The target is the ribonuclease P protein component of Streptococcus agalactiae serotype Ia.

Target sequence: MKKTYRVKSDKDFQMIFSRGKNVANRKFVIYYLEKEQKHFRVGISVSKKLGNAVVRNAIKRKIRHVLLSQKTALQDYDFVVIARKGVEELDYQALEKNLIHVLKIAGLI

Starting nanobody (VHH), numbered sequentially along the chain: QVQLQESGGGLVQPGGSLRLSCAASGFTINDYLMSWVRQAPGEGREWVSSILAAFDLTYYADSVKGRFTIARDNVKNTLYLLMDSLKSDDTAVYYCAKTARDPDGGDSESYWGQGTQVTVSS

Predicted complex (target, then binder):
Amino acid sequence: MKKTYRVKSDKDFQMIFSRGKNVANRKFVIYYLEKEQKHFRVGISVSKKLGNAVVRNAIKRKIRHVLLSQKTALQDYDFVVIARKGVEELDYQALEKNLIHVLKIAGLI
Amino acid sequence: QVQLQESGGGLVQPGGSLRLSCAASGFTINDYLMSWVRQAPGEGREWVSSILAAFDLTYYADSVKGRFTIARDNVKNTLYLLMDSLKSDDTAVYYCAKTARDPDGGDSESYWGQGTQVTVSS
């Protein structure tokens, strides 16, 4: 996923959390902020409680793959995907199902 | 009724440390985005740090990263800012803010305390 599609700075994350809306399911929380922009930007947050760096990076890679599969359907918002406890135990198929579900609740797809 | 009361400010030498506290009432800090914001004389308000306590996620302005630590005590319903390696540029009134959205996706409302003065001078 290109750098231009990523939320990178702590200030940008803070703005999404403070001004955006949120929805959740059992595995994910989505914060999202509608903006006038040409494409979406996404941040991925995985707490250290979910595992070491290897585990957390594996979770992030799975999330990115699902988001790439939805790229053409995603609304042009800023949003943050927060992985909840239990995501570290999901295989790709279960993670994909849960992430697509919460993205639909948020109206991002 | 939402109330925020900051304390712990004071006069400190460069390189010193302070711990700011923010006692919250009328809501549970764990359910919201909580922030520290500061205002130096003649300046606008500058975001310092935020915490999403429910997820243990913390965020810092570049100017304070590595020196400040945001924390909370859910039992006391209190937010903290642990400030180390203080510089003269950190001199400001520090405000605690509730900036989280209602879980039902309603309006974003910000509530502020009265602030606590931090002065860093030799």
């Amino acid at each position: 996923m290109k750098k231009t599609y990523r939320v990178k700075s702590d200030k940008d994350f803070q703005m999404i959390f403070s001004r955006g809306k949120n929805v959740a399911n059992r595995k994910f929380v989505i914060y999202y902020l509608e903006k006038e922009q040409k494409h979406f930007r996404v941040g991925i947050s995985v707490s250290k409680k979910l595992g070491n760096a290897v585990v957390r990076n594996a979770i992030k890679r799975k999330i990115r793959h699902v988001l790439l599969s939805q790229k053409t359907a995603l609304q042009d918002y800023d949003f943050v995907v927060i992985a909840r406890k239990g995501v570290e135990e999901l295989d790709y198929q279960a993670l994909e199902k849960n992430l697509i579900h919460v993205l639909k609740i948020a109206g991002l797809i | 009724q939402v109330q925020l009361q900051e304390s712990g400010g004071g006069l400190v030498q460069p390189g010193g440390s302070l711990r700011l506290s923010c006692a919250a009432s009328g809501f549970t800090i764990n359910d919201y985005l909580m922030s520290w914001v500061r205002q130096a004389p003649g300046e606008g308000r500058e975001w310092v740090s935020s915490i999403l306590a429910a997820f243990d996620l913390t965020y810092y302005a570049d100017s304070v990263k590595g020196r400040f630590t945001i924390a909370r005590d859910n039992v006391k319903n209190t937010l903290y800012l642990l400030m180390d390696s203080l510089k003269s540029d950190d001199t400001a009134v520090y405000y605690c803010a509730k900036t989280a959205r209602d879980p039902d996706g309603g309006d974003s409302e910000s509530y502020w305390g009265q602030g606590t003065q931090v002065t860093v001078s030799s």

All structures and binding effects here are predictions rather than measurements, and may be mistaken.

The first step is L52R, in CDR2, and its predicted consequence for complex formation is a large loss. In the starting design, L52 rests against the target's F17 and Y31, whereas the arginine variant cannot be placed reliably on the target. A long, charged side chain probably suits these aromatic rings poorly. The starting design remains the current lead.

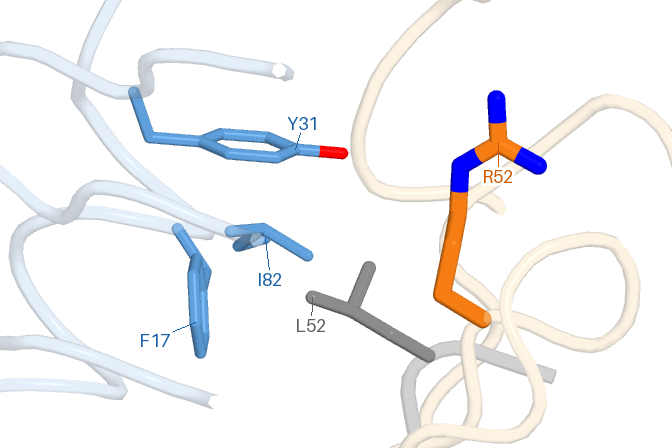
L52R beside target F17, Y31 and I82, with the old side chain in gray, the new one in orange and target residues in blue. Here and below, any dashes link polar atoms that lie close in one sampled model; the text counts only contacts that most of the models share.

R101Y, in CDR3, is flagged for a predicted loss of affinity. R101 only grazes the target's S18, G20, K21 and N22, and tyrosine keeps just a faint contact with S18. The flexible arginine may fit this polar stretch better than a rigid ring, though such light contacts are thin evidence. R101 stays.

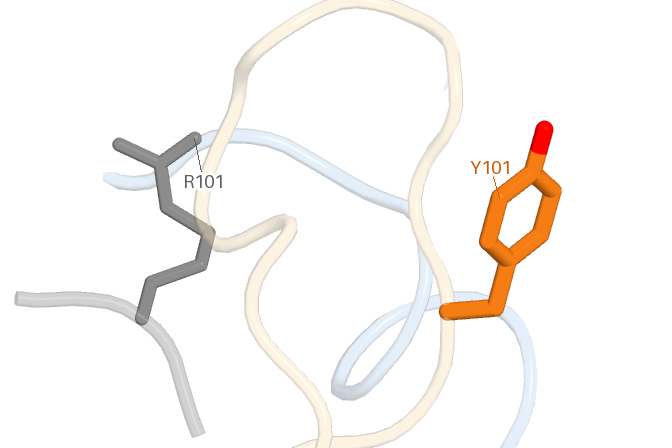
R101Y, with the old binder laid onto the new pose and no target residue near enough to draw.

If the binder takes L33F, in CDR1, its complex is expected to form more readily. Leucine lies against F17 and S18 on a target helix, and phenylalanine keeps those contacts while also reaching Q14. The broader ring seems to cover more of the helix, outweighing the loss of a hydrogen bond from binder Y59 to target S45. L33F is carried into the current lead.

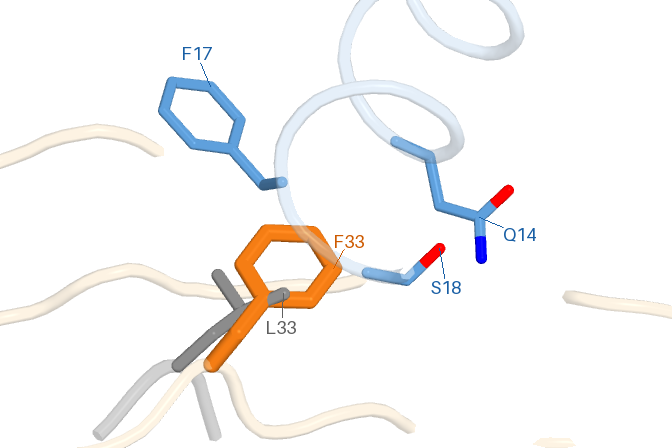
L33F with target Q14, F17 and S18.

The F33D variant is predicted to lose much of its affinity for the target. The ring that covers target Q14, F17 and S18 gives way to a short carboxylate, and no dependable binding mode emerges. Aspartate offers little nonpolar surface and is costly to remove from water, which likely explains the loss. The current lead keeps F33.

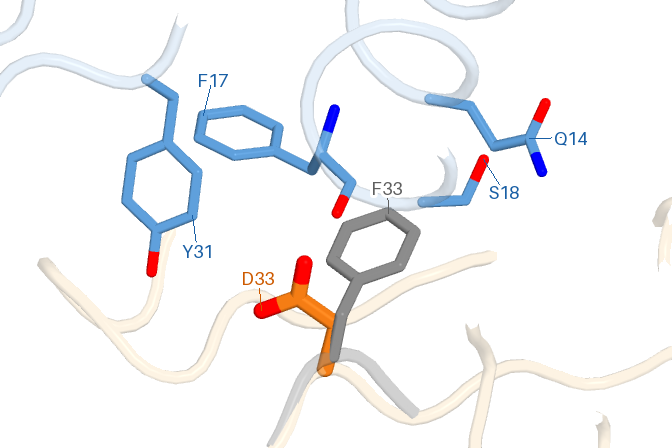
F33D laid onto the earlier design's pose, with target Q14, F17, S18 and Y31.

For F55S, in CDR2, the modelled effect on complex formation is a large loss. F55 sits against V29 and I82, hydrophobic residues on the target's strands, and with serine the binder's placement becomes uncertain. A small hydroxyl side chain presumably leaves this patch uncovered. The mutation is dropped.

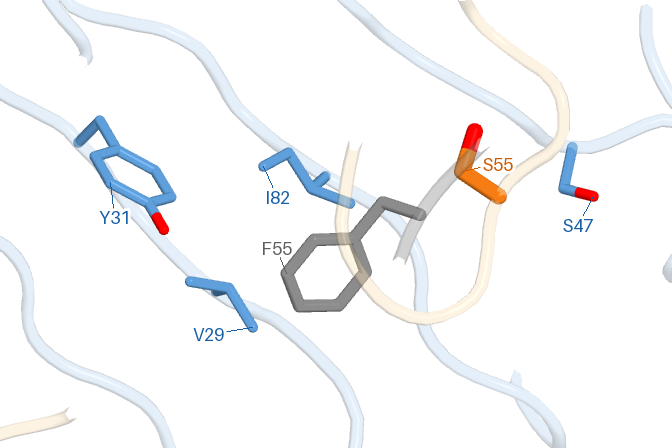
F55S with target V29, Y31, S47 and I82.

F33W registers as making no real difference to predicted affinity. Tryptophan meets target Q14, F17 and S18 just as phenylalanine does, suggesting that the site has room for a larger aromatic. Elsewhere, binder D56 loses its salt bridge to target K49 and binder L57 comes away from target I82, at no evident net cost. The current lead is unchanged.

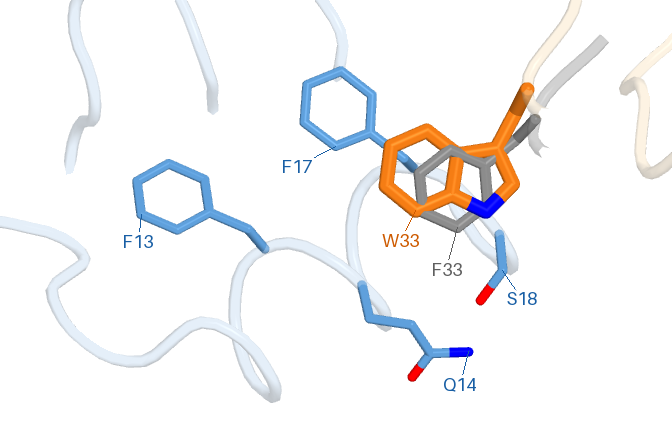
F33W with target F13, Q14, F17 and S18.

With F55M, the complex is expected to form less readily. The binder adopts a different pose, in which methionine touches target F13, F17, S45 and V80 instead of the V29 and I82 covered by phenylalanine. Hydrophobicity alone therefore seems insufficient here, and the flat, rigid ring may help set the binder's orientation. F55 is retained.

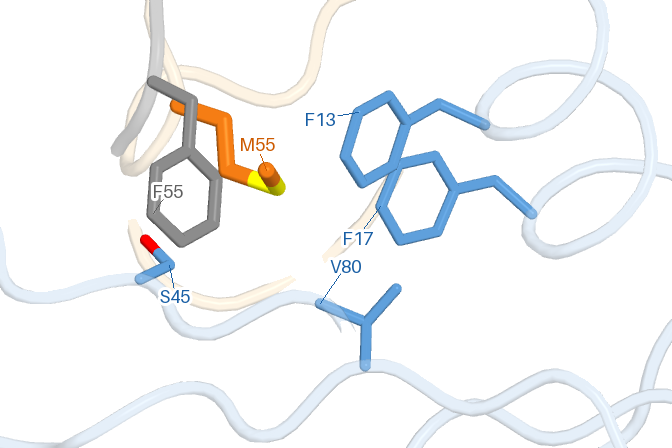
F55M with target F13, F17, S45 and V80, the old binder laid onto the new pose.

The Y59E variant, changed in CDR2, is computed to lose a great deal of affinity. Y59 nestles against the target's D10, F13 and F17, while the glutamate variant finds no convincing position. The mutation removes a ring from an aromatic cluster and would also bring a negative charge near D10, either of which could hurt. Y59 stays.

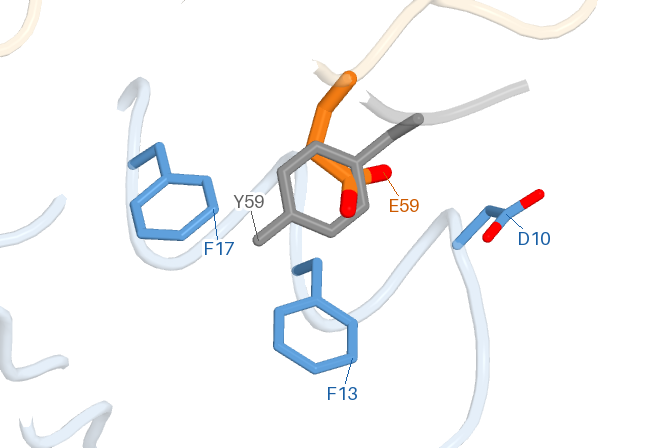
Y59E with target D10, F13 and F17.

F55N is flagged for a large drop in predicted affinity. Asparagine replaces the ring that covers target V29 and I82, and the complex no longer has a well-defined arrangement. As with serine, a small polar group appears to be a poor partner for these aliphatic side chains. The mutation is set aside.

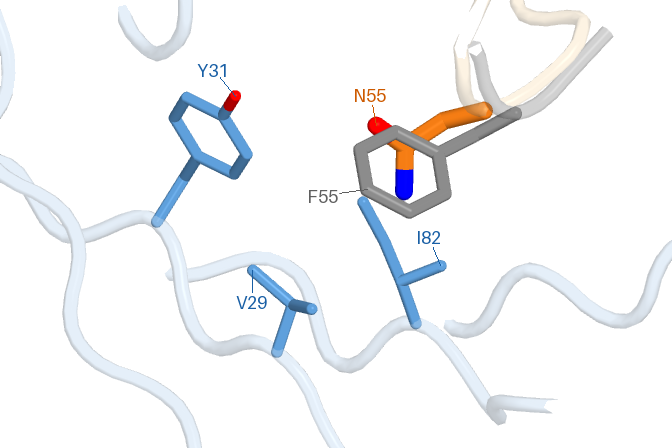
F55N laid onto the earlier design's pose, with target V29, Y31 and I82.

If the binder takes Y59N, its complex is predicted to form far less readily. Without the tyrosine against target D10, F13 and F17, the binder again cannot be placed with any certainty. Because asparagine is neutral, charge repulsion cannot explain both results at this position, and the missing ring is the likelier common cause. The current lead keeps Y59.

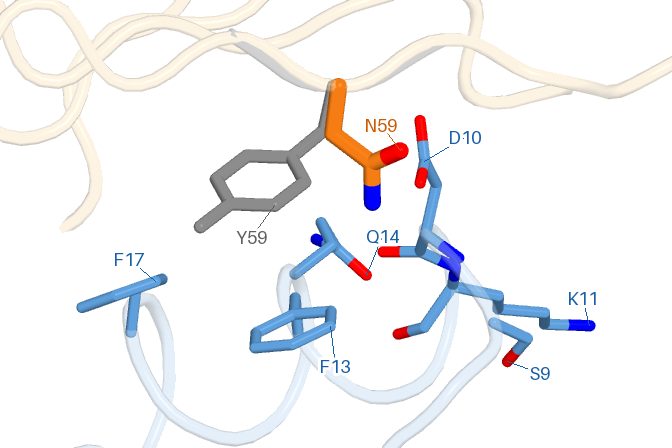
Y59N laid onto the earlier design's pose, with target residues including D10, F13 and F17.

For P103V, in CDR3, the predicted consequence for complex formation is a large gain. Proline has no lasting contact with the target, whereas valine forms a backbone hydrogen bond to N22, on a target strand. Its neighbours in the binder join in: the D102 backbone bonds to N22, and R101 bonds to both the side chain and backbone of N22. Binder L57 loses its contact with target I82.

Proline lacks a backbone NH and restricts the shape of a loop, so replacing it plausibly lets CDR3 settle along the strand. The benefit may owe more to removing proline than to adding valine, but no other replacement is tested. P103V joins L33F in the current lead.

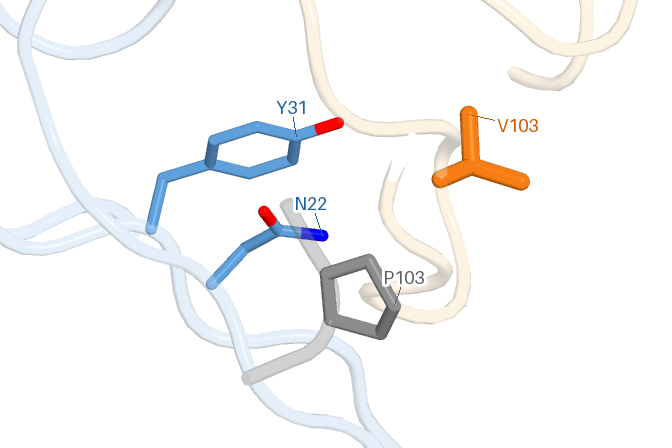
P103V with target N22 and Y31, the old binder laid onto the new pose.

The E109G variant, also changed in CDR3, is expected to gain affinity. Neither glutamate nor glycine touches the target consistently, and binder R101 loses its hydrogen bonds to target N22, so the contacts do not explain the gain. Added loop flexibility or the removal of a negative charge could be responsible. The current lead now carries L33F, P103V and E109G.

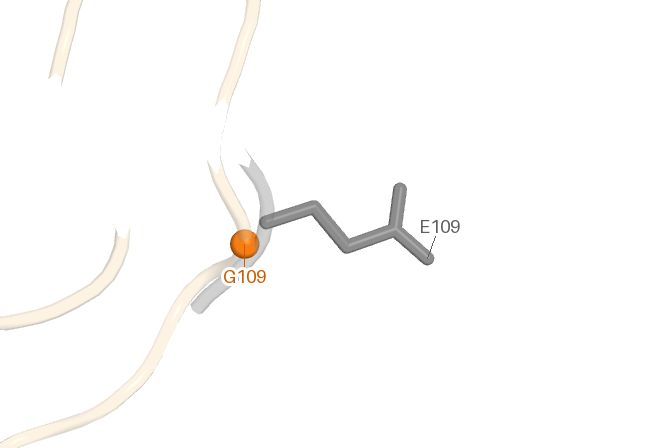
E109G, with no target residue close enough to draw.

L52I is flagged for lower predicted affinity. Isoleucine touches target F17 and Y31 as leucine does, and binder R101 even regains a hydrogen bond to target N22, so no lost contact accounts for the result. Branching closer to the backbone may make isoleucine a less comfortable fit against the rings. L52 stays.

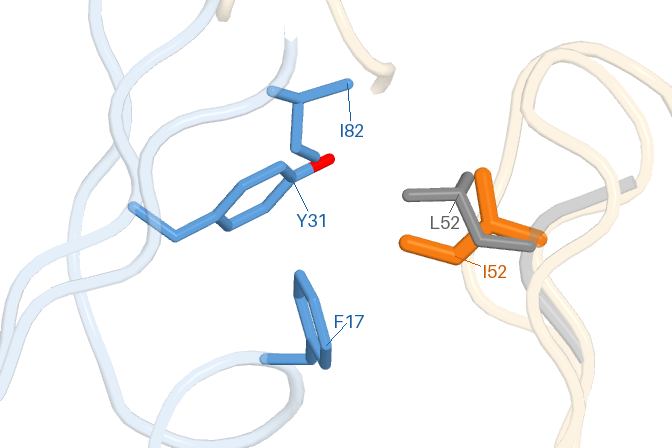
L52I with target F17, Y31 and I82.

With F33L, which restores the starting residue, the complex is expected to form less readily. Leucine holds on to target F17 and S18 but no longer reaches Q14, and binder D56 loses the hydrogen bond it makes to target S47 in the current lead. The advantage of a ring at position 33 thus appears to persist with the altered CDR3. F33 is kept.

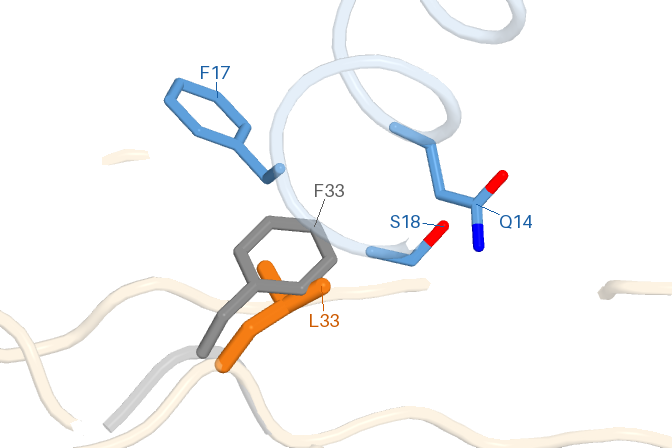
F33L with target Q14, F17 and S18.

The D102T variant, in CDR3, is predicted to lose affinity. Both residues make a backbone hydrogen bond to target N22, so the contacts leave the difference unexplained. Aspartate may support the loop's shape better than the branched threonine, or its charge may matter. The mutation is not carried forward.

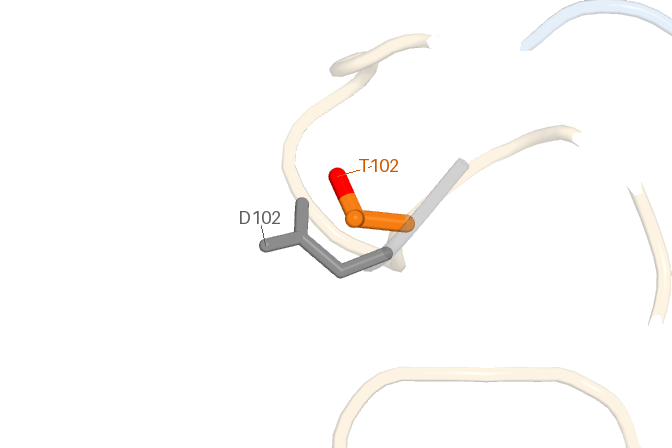
D102T, with no target residue near enough to show.

For T58I, in CDR2, the modelled effect on complex formation is about nil. Threonine and isoleucine each only brush target D10. This side chain probably contributes little to the interface, so exchanging its hydroxyl for a nonpolar group matters little. The current lead keeps T58.

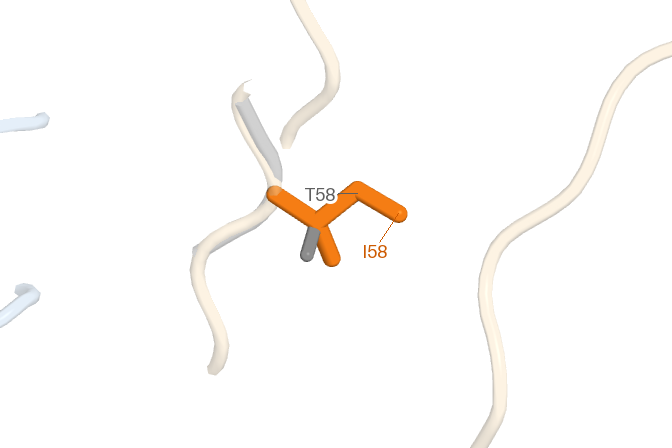
T58I, with no target residue within drawing range.

F33Y registers as roughly neutral for predicted affinity. Tyrosine covers target Q14, F17 and S18 as phenylalanine does. Together with the tryptophan result, this suggests that the aromatic face is what counts and that an added hydroxyl is simply tolerated. F33 remains in the current lead.

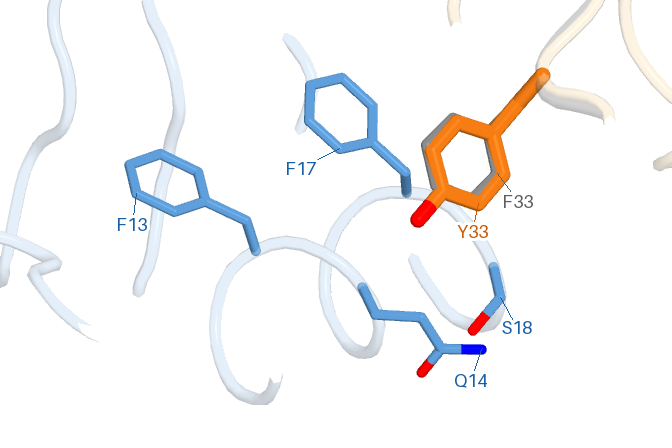
F33Y with target F13, Q14, F17 and S18.

If the binder takes L52W, its complex is predicted to form far less readily. Tryptophan keeps leucine's contact with target Y31 but loses F17. The disruption spreads: binder F33 leaves target S18, binder L57 leaves target S45, and binder V103 loses its backbone hydrogen bond to target N22. The bulky indole probably wedges the surfaces apart, and L52 is retained.

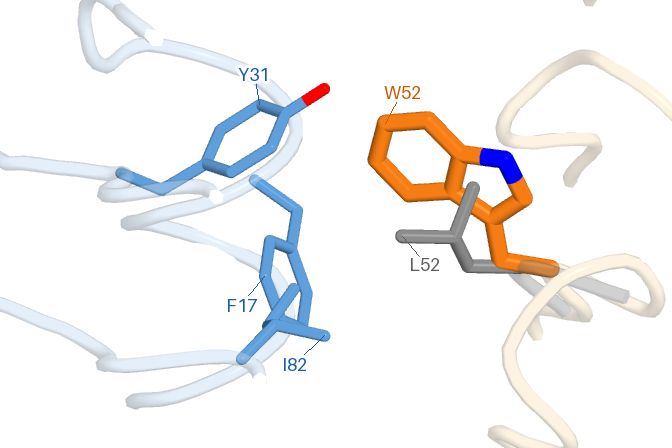
L52W with target F17, Y31 and I82.

The best design of the series carries L33F, P103V and E109G. It is predicted to bind far better than the starting design, and its interface is modelled with confidence.

Final sequence: QVQLQESGGGLVQPGGSLRLSCAASGFTINDYFMSWVRQAPGEGREWVSSILAAFDLTYYADSVKGRFTIARDNVKNTLYLLMDSLKSDDTAVYYCAKTARDVDGGDSGSYWGQGTQVTVSS

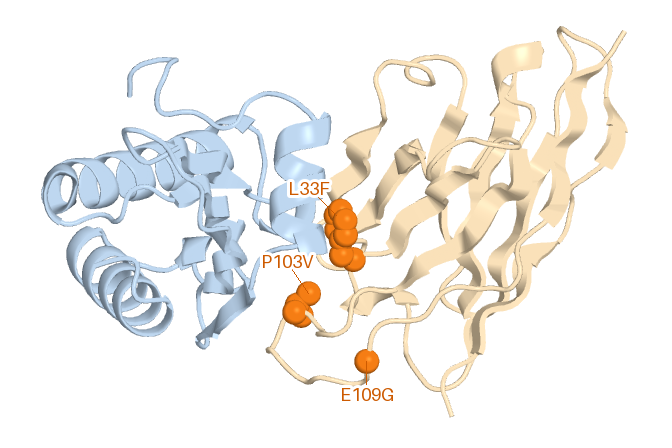
The whole final complex, with the target in pale blue, the binder in pale orange and the side chains that differ from the start as orange spheres.

Against this target, the predictions favor a closely fitted hydrophobic core around target F17, supplied by binder F33, L52, L57 and Y59. Position 33 does best with an aromatic that also reaches target Q14, and phenylalanine, tyrosine and tryptophan serve about equally. Position 52 is more selective, preferring leucine even to isoleucine. Phenylalanine is favored at 55, over target V29 and I82, and tyrosine at 59, against target D10, F13 and F17.

In CDR3, the predictions favor a backbone free to hydrogen bond with target N22, with arginine at 101, aspartate at 102 and valine at 103. Glycine is preferred to glutamate at 109, for reasons that remain unclear. Other contacts in the final model are untested by mutation. In the binder's framework, W47 lies against target D10, K11 and Q14, while the Y60 backbone and the K65 side chain both engage D10. Binder D56 hydrogen bonds to target S47, binder L57 rests on target F17 and S45, and binder D104 forms a salt bridge with target R84.

The predictions argue most strongly against charged or small polar residues in the core at 33, 52, 55 and 59, against the bulk of tryptophan at 52, and against proline at 103.